# Reading a nanobody interface on CutA1

The target is CutA1, a divalent ion tolerance protein, and the binder is a nanobody (VHH) of 113 residues.

Target sequence: MSVVVVFITAPKGKGEEIAGKIIESRLAACANVISGVKSVYWWKGKVERDEEDLIVLKTVEERLDELIEFVKRVHPYEVPEVIAVKVVKGLQEYLVWVENEVREA

Starting nanobody sequence: QVQLQESGGGLVQAGGSLRLSCAASGNILSLRAMGWYRQAPGKEREFVAAIYGVSVTVYADSVKGRFTISRDNAKNTVYLQMNSLKPEDTAVYYCASGAGKYWGQGTQVTVSS

Here is the predicted structure of the unmutated complex.
């Protein structure tokens, strides 16, 4: 099974725009955009707090290198969070749909 | 395996135009990201343009408005239309696929002042 879920954080209010570009590029089959995400992280020795958007994608492993490249080019952050986890099991018809949408035109 | 072959390079005067072609052969999917990079002597290879899916394009700031990437999937060919060329555009231009997994051998573009 080659389906993956990809997490991308984006500036507050920019998640939908970035997700749209990713879907139009056929690099993912589906994107969910979650606003109001509270981010807490280490930055230059201090704990920082921001509000961000979270993009949740469904795609396949084969497309990950292209997806990461595209995000680096269009994302407003210089080093964006783009991380993937494997799907161990899911509704088979949904997983097949994901594969079909990103492996062929 | 995928093989990429560039063509269309040459010598051109500043302000002129060239069209580069990249013919792909082998097992390439029509949705595979394709791009152009360039390398001037003594410099690192730099990104020029890429096309994702059918028509989603990204350009380096230095070429926006002057260069256009396009693809013809029926011919397995990607093009780079280069207009308003400048001496600083002088470089070997490389076609690439799959986020840099496959590379062509390059074609020389020389822009005289």
């Amino acid at each position: 099974m080659s389906v993956v879920v990809v997490f991308i954080t984006a500036p507050k209010g920019k998640g939908e725009e970035i997700a749209g570009k990713i879907i139009e590029s056929r690099l993912a089959a589906c994107a969910n955009v979650i606003s109001g995400v509270k981010s807490v992280y280490w930055w230059k020795g201090k704990v920082e707090r921001d509000e961000e958007d979270l993009i949740v994608l469904k795609t396949v492993e084969e497309r990950l290198d292209e997806l990461i490249e595209f995000v680096k080019r269009v994302h407003p952050y210089e080093v964006p969070e783009v991380i993937a986890v494997k799907v161990v099991k899911g509704l088979q018809e949904y997983l097949v749909w994901v594969e079909n949408e990103v492996r062929e035109a | 395996q995928v093989q990429l072959q560039e063509s269309g390079g040459g010598l051109v005067q500043a302000g002129g135009s060239l069209r580069l072609s990249c013919a792909a052969s082998g097992n390439i999917l029509s949705l595979r990201a394709m791009g152009w990079y360039r390398q001037a002597p003594g410099k690192e290879r730099e990104f020029v343009a890429a096309i994702y899916g059918v028509s989603v394009t990204v350009y380096a700031d230095s070429v926006k408005g002057r260069f256009t990437i396009s693809r013809d999937n029926a011919k397995n060919t990607v093009y780079l239309q280069m207009n308003s060329l400048k001496p600083e555009d002088t470089a070997v231009y490389y076609c690439a696929s799959g986020a840099g997994k496959y590379w062509g051998q390059g074609t020389q573009v020389t822009v005289s002042s």

The site is mostly helical. It includes the target's Glu24 to Leu27, a charged stretch from Arg63 to Val74 containing the aromatic Phe70, and the tail from Glu101 to Ala105. Numbering is sequential along each chain and follows no antibody scheme.

Every structure here is predicted, and every verdict on binding is computed from those structures rather than measured. Each candidate adds mutations to the running best, initially the starting nanobody, and is compared with it.

## CDR2 and the target's helices

The binder's Tyr52 packs against target Ser25 and Phe70 and hydrogen-bonds to Glu69 and Arg73. Could Tyr52→Leu boost binding? No, predicted binding falls sharply, and no reliable pose emerges. Leucine remains hydrophobic, but it probably cannot replace both the ring's packing and the hydroxyl's bonds.

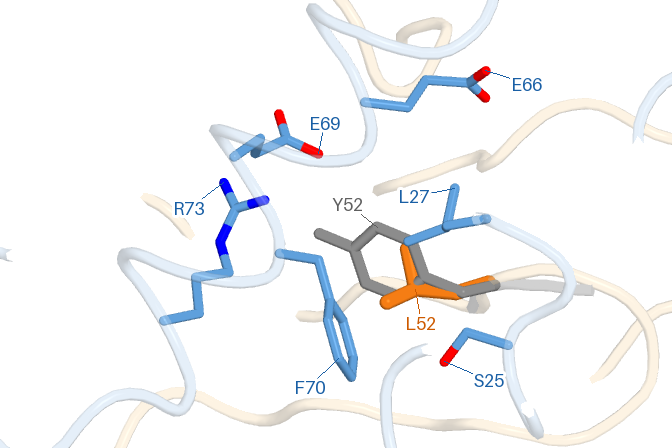
Tyr52→Leu is overlaid on the earlier pose near target Glu69, Phe70 and Arg73, with the old side chain gray, the new one orange and target residues blue. These views use one predicted model apiece and draw its polar contacts as dashes; the text goes by what most predictions agree on, which may be fewer bonds.

Does Tyr52→His, at the same spot, give the target a stronger partner? No, a much weaker one is predicted, again with uncertain placement. Histidine is aromatic and can hydrogen-bond, but may be too short to span tyrosine's contacts.

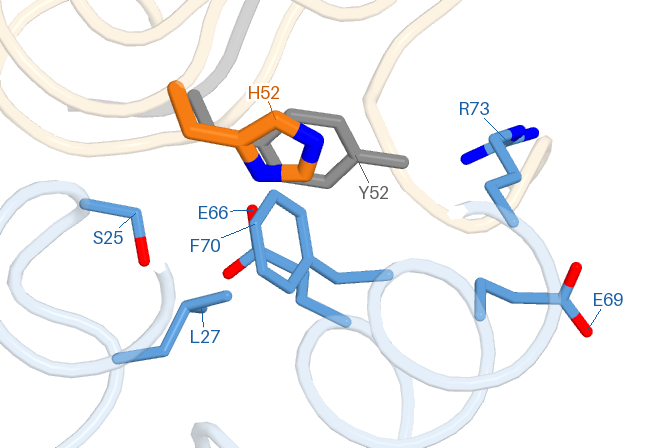
Tyr52→His is shown with target Ser25, Glu69, Phe70 and Arg73.

## CDR1 and the small side chains

The binder's Leu29 has no consistent contact with the target. Would Leu29→Arg help or hurt? It is predicted to hurt, and the pose becomes unreliable. No lost contact explains this, though leucine may support the loop's shape.

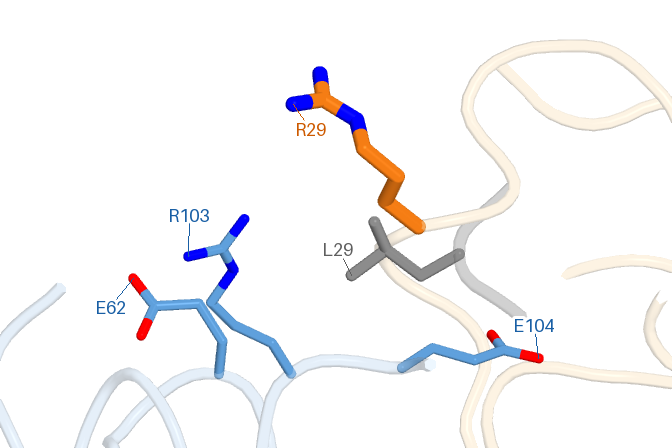
Leu29→Arg is shown with target Glu62, Arg103 and Glu104.

The binder's Leu31 rests against target Arg26, and its backbone hydrogen-bonds to Arg63. Would Leu31→Asp loosen the grip? Yes, the predicted grip loosens greatly, leaving no dependable pose. An acid might seem to suit two arginines, but this position probably needs a larger, uncharged surface to lie along Arg26.

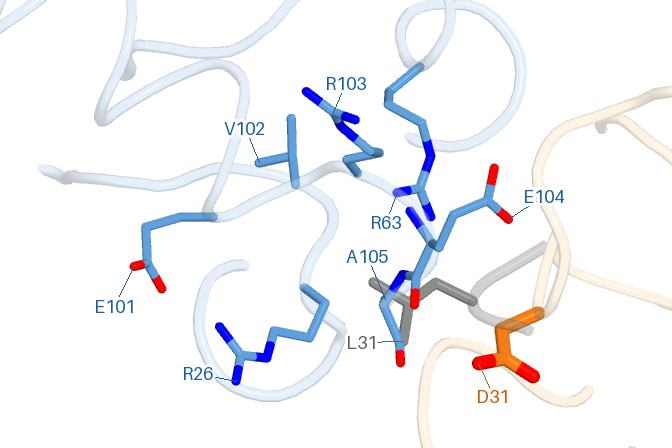
Leu31→Asp is shown with target Arg26, Arg63 and Glu104.

The binder's Ala33 packs against target Glu66 and bonds to it through the backbone, while Ala99 lies against Asp65 and Glu69. How do Ala33→Ser and Ala99→Ile affect the bound state? It is predicted to be strongly destabilised, with no settled pose. Space against this helix may be tight, although either mutation could be responsible.

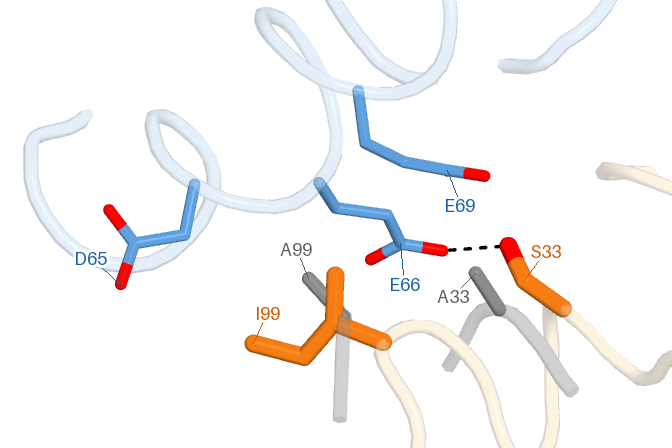
Ala33→Ser and Ala99→Ile are shown with target Asp65, Glu66 and Glu69.

The binder's Ala50 grazes target Arg73, and Val58 packs against Phe70 and Arg73. Could Ala50→Asp with Val58→Gln boost binding? No, predicted binding drops steeply and the placement is uncertain. Burying polar groups beside Phe70 may cost more than any attraction to Arg73 returns.

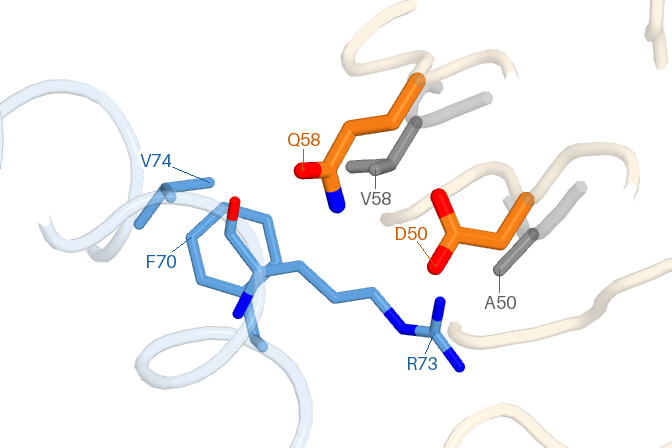
Ala50→Asp and Val58→Gln are shown with target Phe70, Arg73 and Val74.

The binder's Ser30 brushes target Ala105, and Ala33 sits against Glu66. Do Ser30→Arg and Ala33→Met make a stronger partner? No, a far weaker one is expected, without a trustworthy pose. Methionine could crowd the backbone bond to Glu66, but the arginine's share cannot be separated.

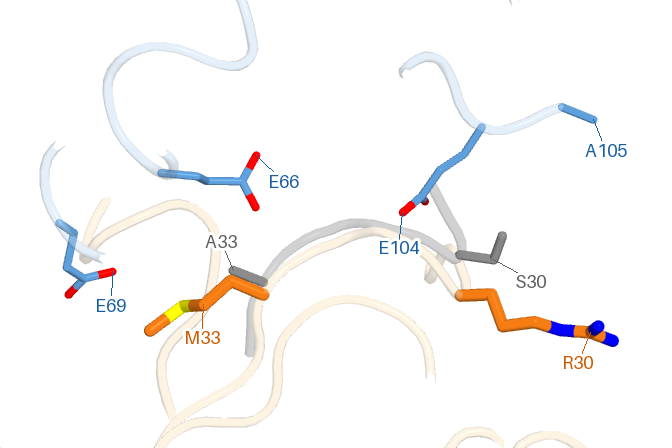
Ser30→Arg and Ala33→Met are shown with target Glu66, Glu69, Glu104 and Ala105.

Would Ala50→Ile with Val58→Pro, again beside target Phe70 and Arg73, help or hurt? The pair is predicted to hurt badly, and no clear pose forms. Hydrophobicity alone seems insufficient: isoleucine adds bulk, and proline may distort the binder's strand.

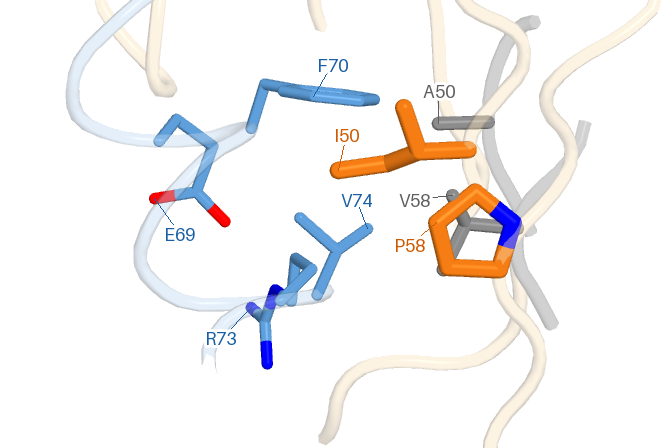
Ala50→Ile and Val58→Pro are shown with target Phe70, Arg73 and Val74.

The binder's Ser30 and Gly98 make only glancing contact with target Ala105 and Glu66, respectively. Would Ser30→Gly with Gly98→Asp loosen the grip? No, the predicted grip tightens, and both mutations enter the running best. Gly30 skims target Glu104, while Asp98 sits near Glu66, a like charge that should repel it. These contacts do not explain the gain, and neither mutation can be credited alone.

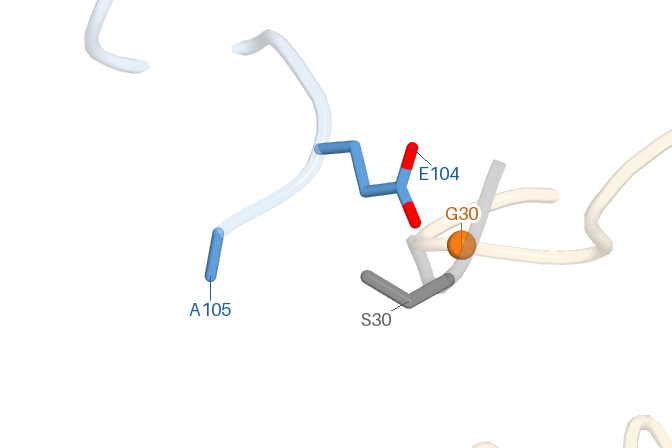
Ser30→Gly is shown with target Glu104 and Ala105.

## Side chains facing the target's charges

In the running best, the binder's Val58 packs against target Arg73. What does Val58→Tyr do to the bound state? The prediction is a large destabilisation. Tyr58 reaches target Phe70, Arg73 and Val74, but the binder's Tyr37 loses its hydrogen bond to Arg73. The ring may disturb that arginine, so broader contact need not mean a better fit.

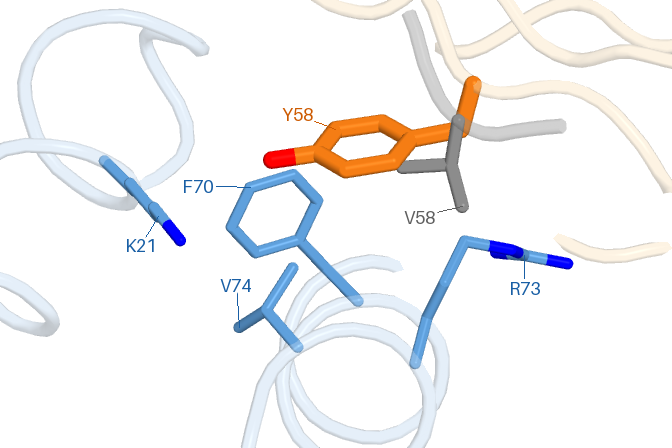
Val58→Tyr is shown with target Lys21, Phe70, Arg73 and Val74.

The binder's Leu31 still lies against target Arg26, with its backbone bonded to Arg63. Could Leu31→Tyr boost binding? Yes, predicted binding improves, and Tyr31 joins the running best. Both contacts survive, and the binder's Ala99 now also packs against target Glu66. A flat ring plausibly suits arginine's flat, charged end better than leucine does, while supplying the surface aspartate lacked.

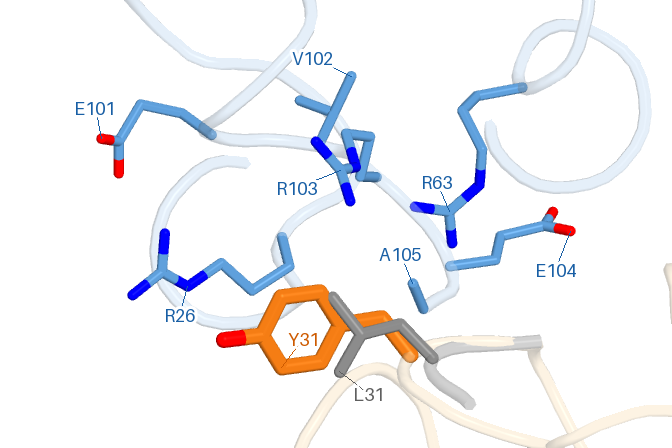
Leu31→Tyr is shown with target Arg26, Arg63 and Glu104.

The binder's Arg32 packs against target Glu104, and Asp98 lies near Glu66. Do Arg32→His and Asp98→Ser make a stronger partner? No, a much weaker one is predicted. His32 hydrogen-bonds to target Glu66 in place of the Glu104 contact, and Ser98 only skims Glu66. Losing a long, positive side chain beside the tail may outweigh any relief of repulsion.

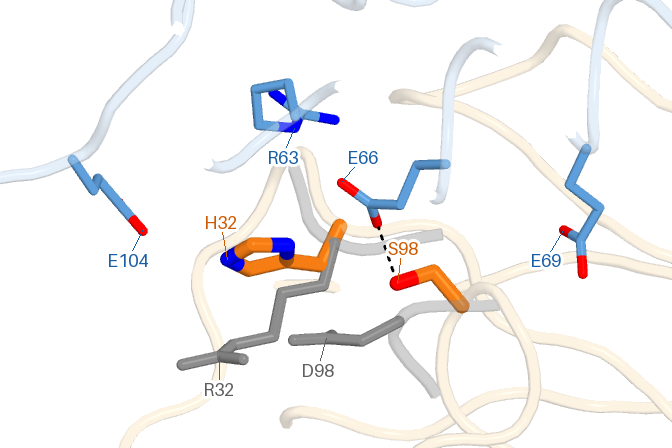
Arg32→His and Asp98→Ser are shown with target Arg63, Glu66, Glu69 and Glu104.

The binder's Ala50 lightly contacts target Arg73, while Ala99 nestles against Asp65, Glu66 and Glu69. Would Ala50→Lys with Ala99→Val help or hurt? They are predicted to hurt severely, leaving the pose unresolved. Lysine brings positive charge toward Arg73, and branched valine may not fit where alanine does.

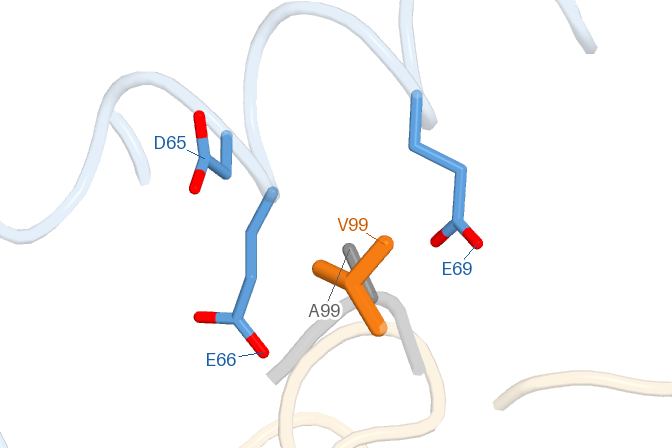
Ala99→Val is shown with target Asp65, Glu66 and Glu69.

## The CDR2 turn and the rim

The binder's Gly53 forms a backbone-to-backbone hydrogen bond with target Ser25, and Asp98 neighbours Glu66. Would Gly53→Pro with Asp98→Val loosen the grip? Yes, the predicted grip weakens greatly, with no convincing pose. Proline lacks a backbone NH and restricts the turn, so it could break the Ser25 bond, though valine may contribute too.

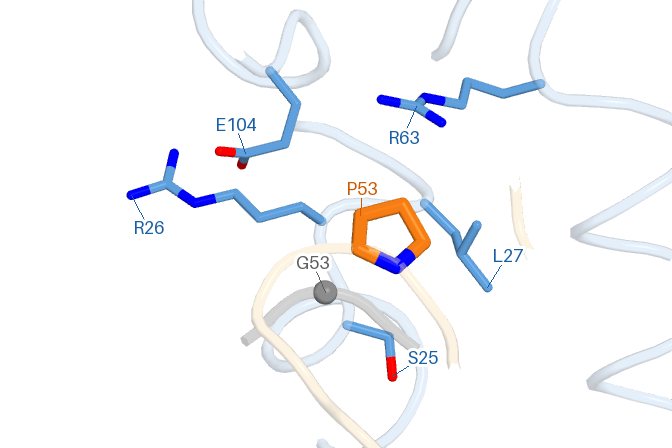
Gly53→Pro is shown with target Ser25, Arg26 and Leu27.

With the binder's Arg32 against target Glu104 and Gly53 bonded to Ser25, how do Arg32→Lys and Gly53→Tyr affect the bound state? It is predicted to be greatly destabilised. Lys32 forms a salt bridge with target Glu104, and Tyr53 packs against Ser25 and Arg26 without glycine's backbone bond. The binder's Tyr31 loses target Arg26 and Arg63, and Tyr52 loses its bond to Glu69. The new ring probably competes with Tyr31 for space.

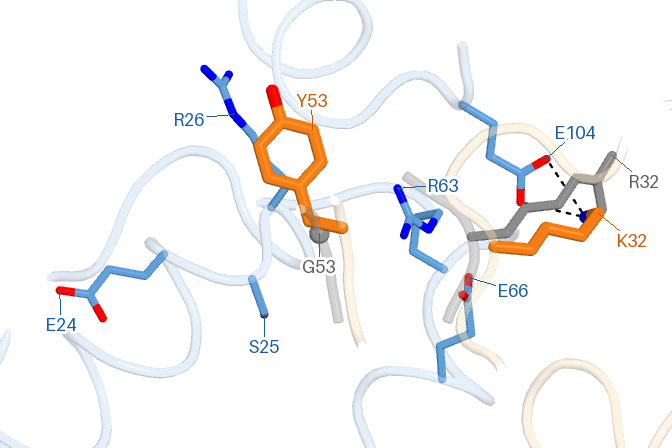
Arg32→Lys and Gly53→Tyr are shown with target Ser25, Arg26, Arg63 and Glu104.

The binder's Ile28 just reaches target Ala105, and Val54 makes no lasting contact. Could Ile28→Asp with Val54→Gln boost binding? Yes, predicted binding rises, and both are carried forward. Asp28 still only grazes Ala105, and Gln54 stays clear of the target. Polar residues may suit these peripheral positions, but their contacts leave the gain unexplained.

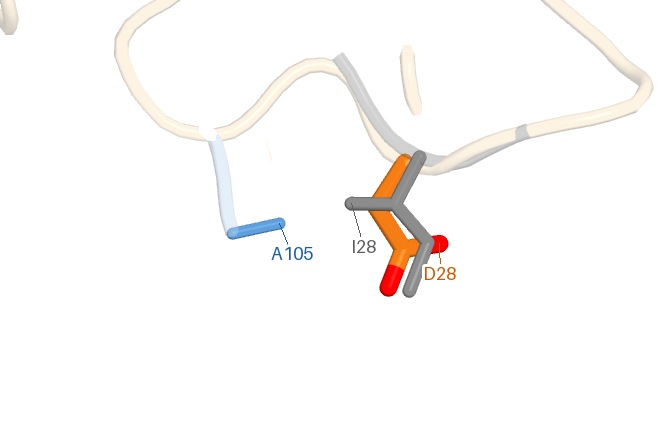
Ile28→Asp is shown with target Ala105.

The binder's Gly53 holds target Ser25, and Asp98 now lies near both Glu66 and Glu104. Do Gly53→Tyr and Asp98→Arg make a stronger partner? No, a weaker one is predicted. Arg98 hardly meets target Glu66, while the binder's Arg32 moves against Glu66, bonds to the Glu62 backbone and approaches the like-charged Arg63. Tyr53 again packs against target Ser25 and Arg26, Tyr31 again loses Arg26 and Arg63, and Tyr37 loses its bond to Arg73. The repetition suggests that bulk at position 53 displaces Tyr31.

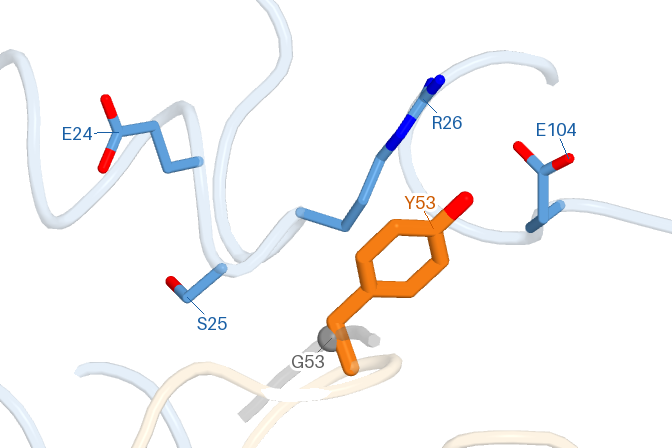
Gly53→Tyr is shown with target Glu24, Ser25 and Arg26.

The binder's Asp28 and Leu29 lightly brush target Ala105 and Glu104, respectively. Would Asp28→Tyr with Leu29→Phe help or hurt? They are expected to hurt. Tyr28 finds no regular contact, and Phe29 only skims target Arg63 and Val102. The binder's Arg32 and Asp98 part from target Glu104, and Ala99 from Glu66, suggesting that the rings shift the loops for little return.

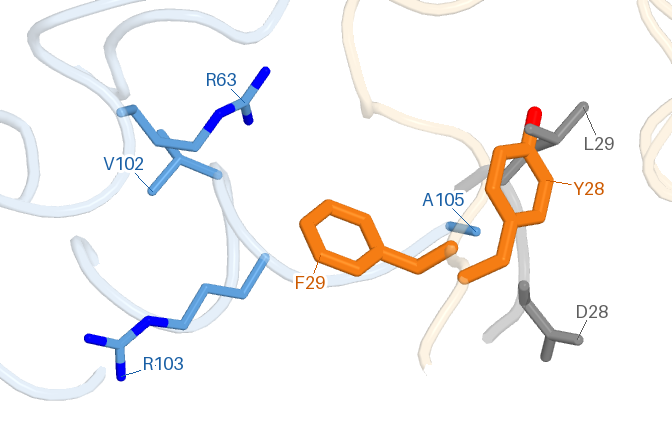
Asp28→Tyr and Leu29→Phe are shown with target Arg63, Val102 and Ala105.

The binder's Tyr31 packs against target Arg26, with backbone bonds to Arg63 and now Glu104, while Tyr52 contacts Ser25, Glu69, Phe70 and Arg73. Would Tyr31→Lys with Tyr52→Asp loosen the grip? Yes, the predicted loss is large, and no credible pose remains. Both rings are gone, and the new charges probably meet repulsion from target Arg26 and Glu69.

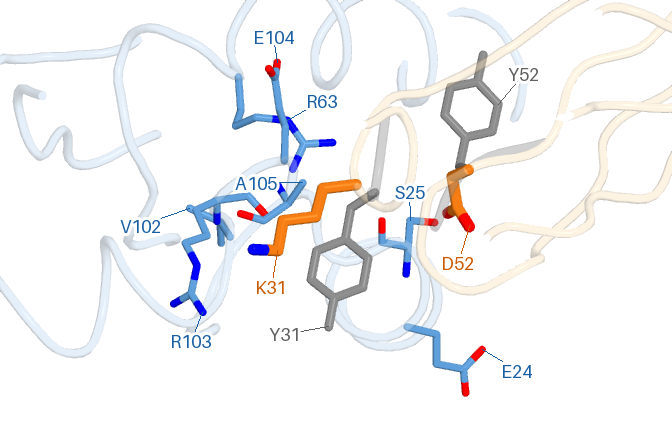
Tyr31→Lys and Tyr52→Asp are overlaid on the earlier pose near target Ser25, Arg63 and Glu104.

## What this target wants from a binder

The overall best carries Ile28→Asp, Ser30→Gly, Leu31→Tyr, Val54→Gln and Gly98→Asp. It is predicted to bind far better than the start, with a confidently modelled interface.

Final nanobody sequence: QVQLQESGGGLVQAGGSLRLSCAASGNDLGYRAMGWYRQAPGKEREFVAAIYGQSVTVYADSVKGRFTISRDNAKNTVYLQMNSLKPEDTAVYYCASDAGKYWGQGTQVTVSS

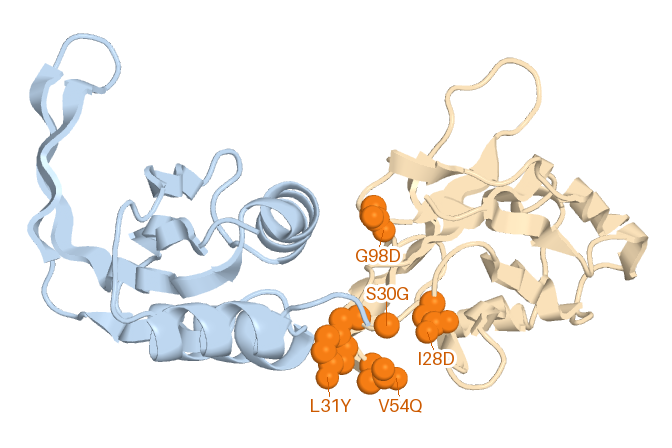
The final complex shows the target in pale blue, the binder in pale orange and the side chains that differ from the start as orange spheres.

The predictions favor tyrosine at binder positions 31 and 52, the first against target Arg26 and the second against Phe70, bonding to Glu69 and Arg73. Framework Tyr37 shares those two bonding partners, while Phe47 and compact Val58 pack against Arg73, and Val56 covers Glu24, Ser25 and Phe70. The binder's Arg32 supplies a salt bridge to target Glu104.

They also favor keeping the binder's Ala33, Ala50, Gly53 and Ala99 small, although these were only changed in paired mutations. At the rim, they favor retaining Leu29 and accept Asp28, Gly30, Gln54 and even Asp98 beside the target's acids.

The changes to avoid, on these predictions, are replacing Tyr52, putting charge at position 31, and adding bulk at 53 or 58 that gains contacts at the expense of existing hydrogen bonds.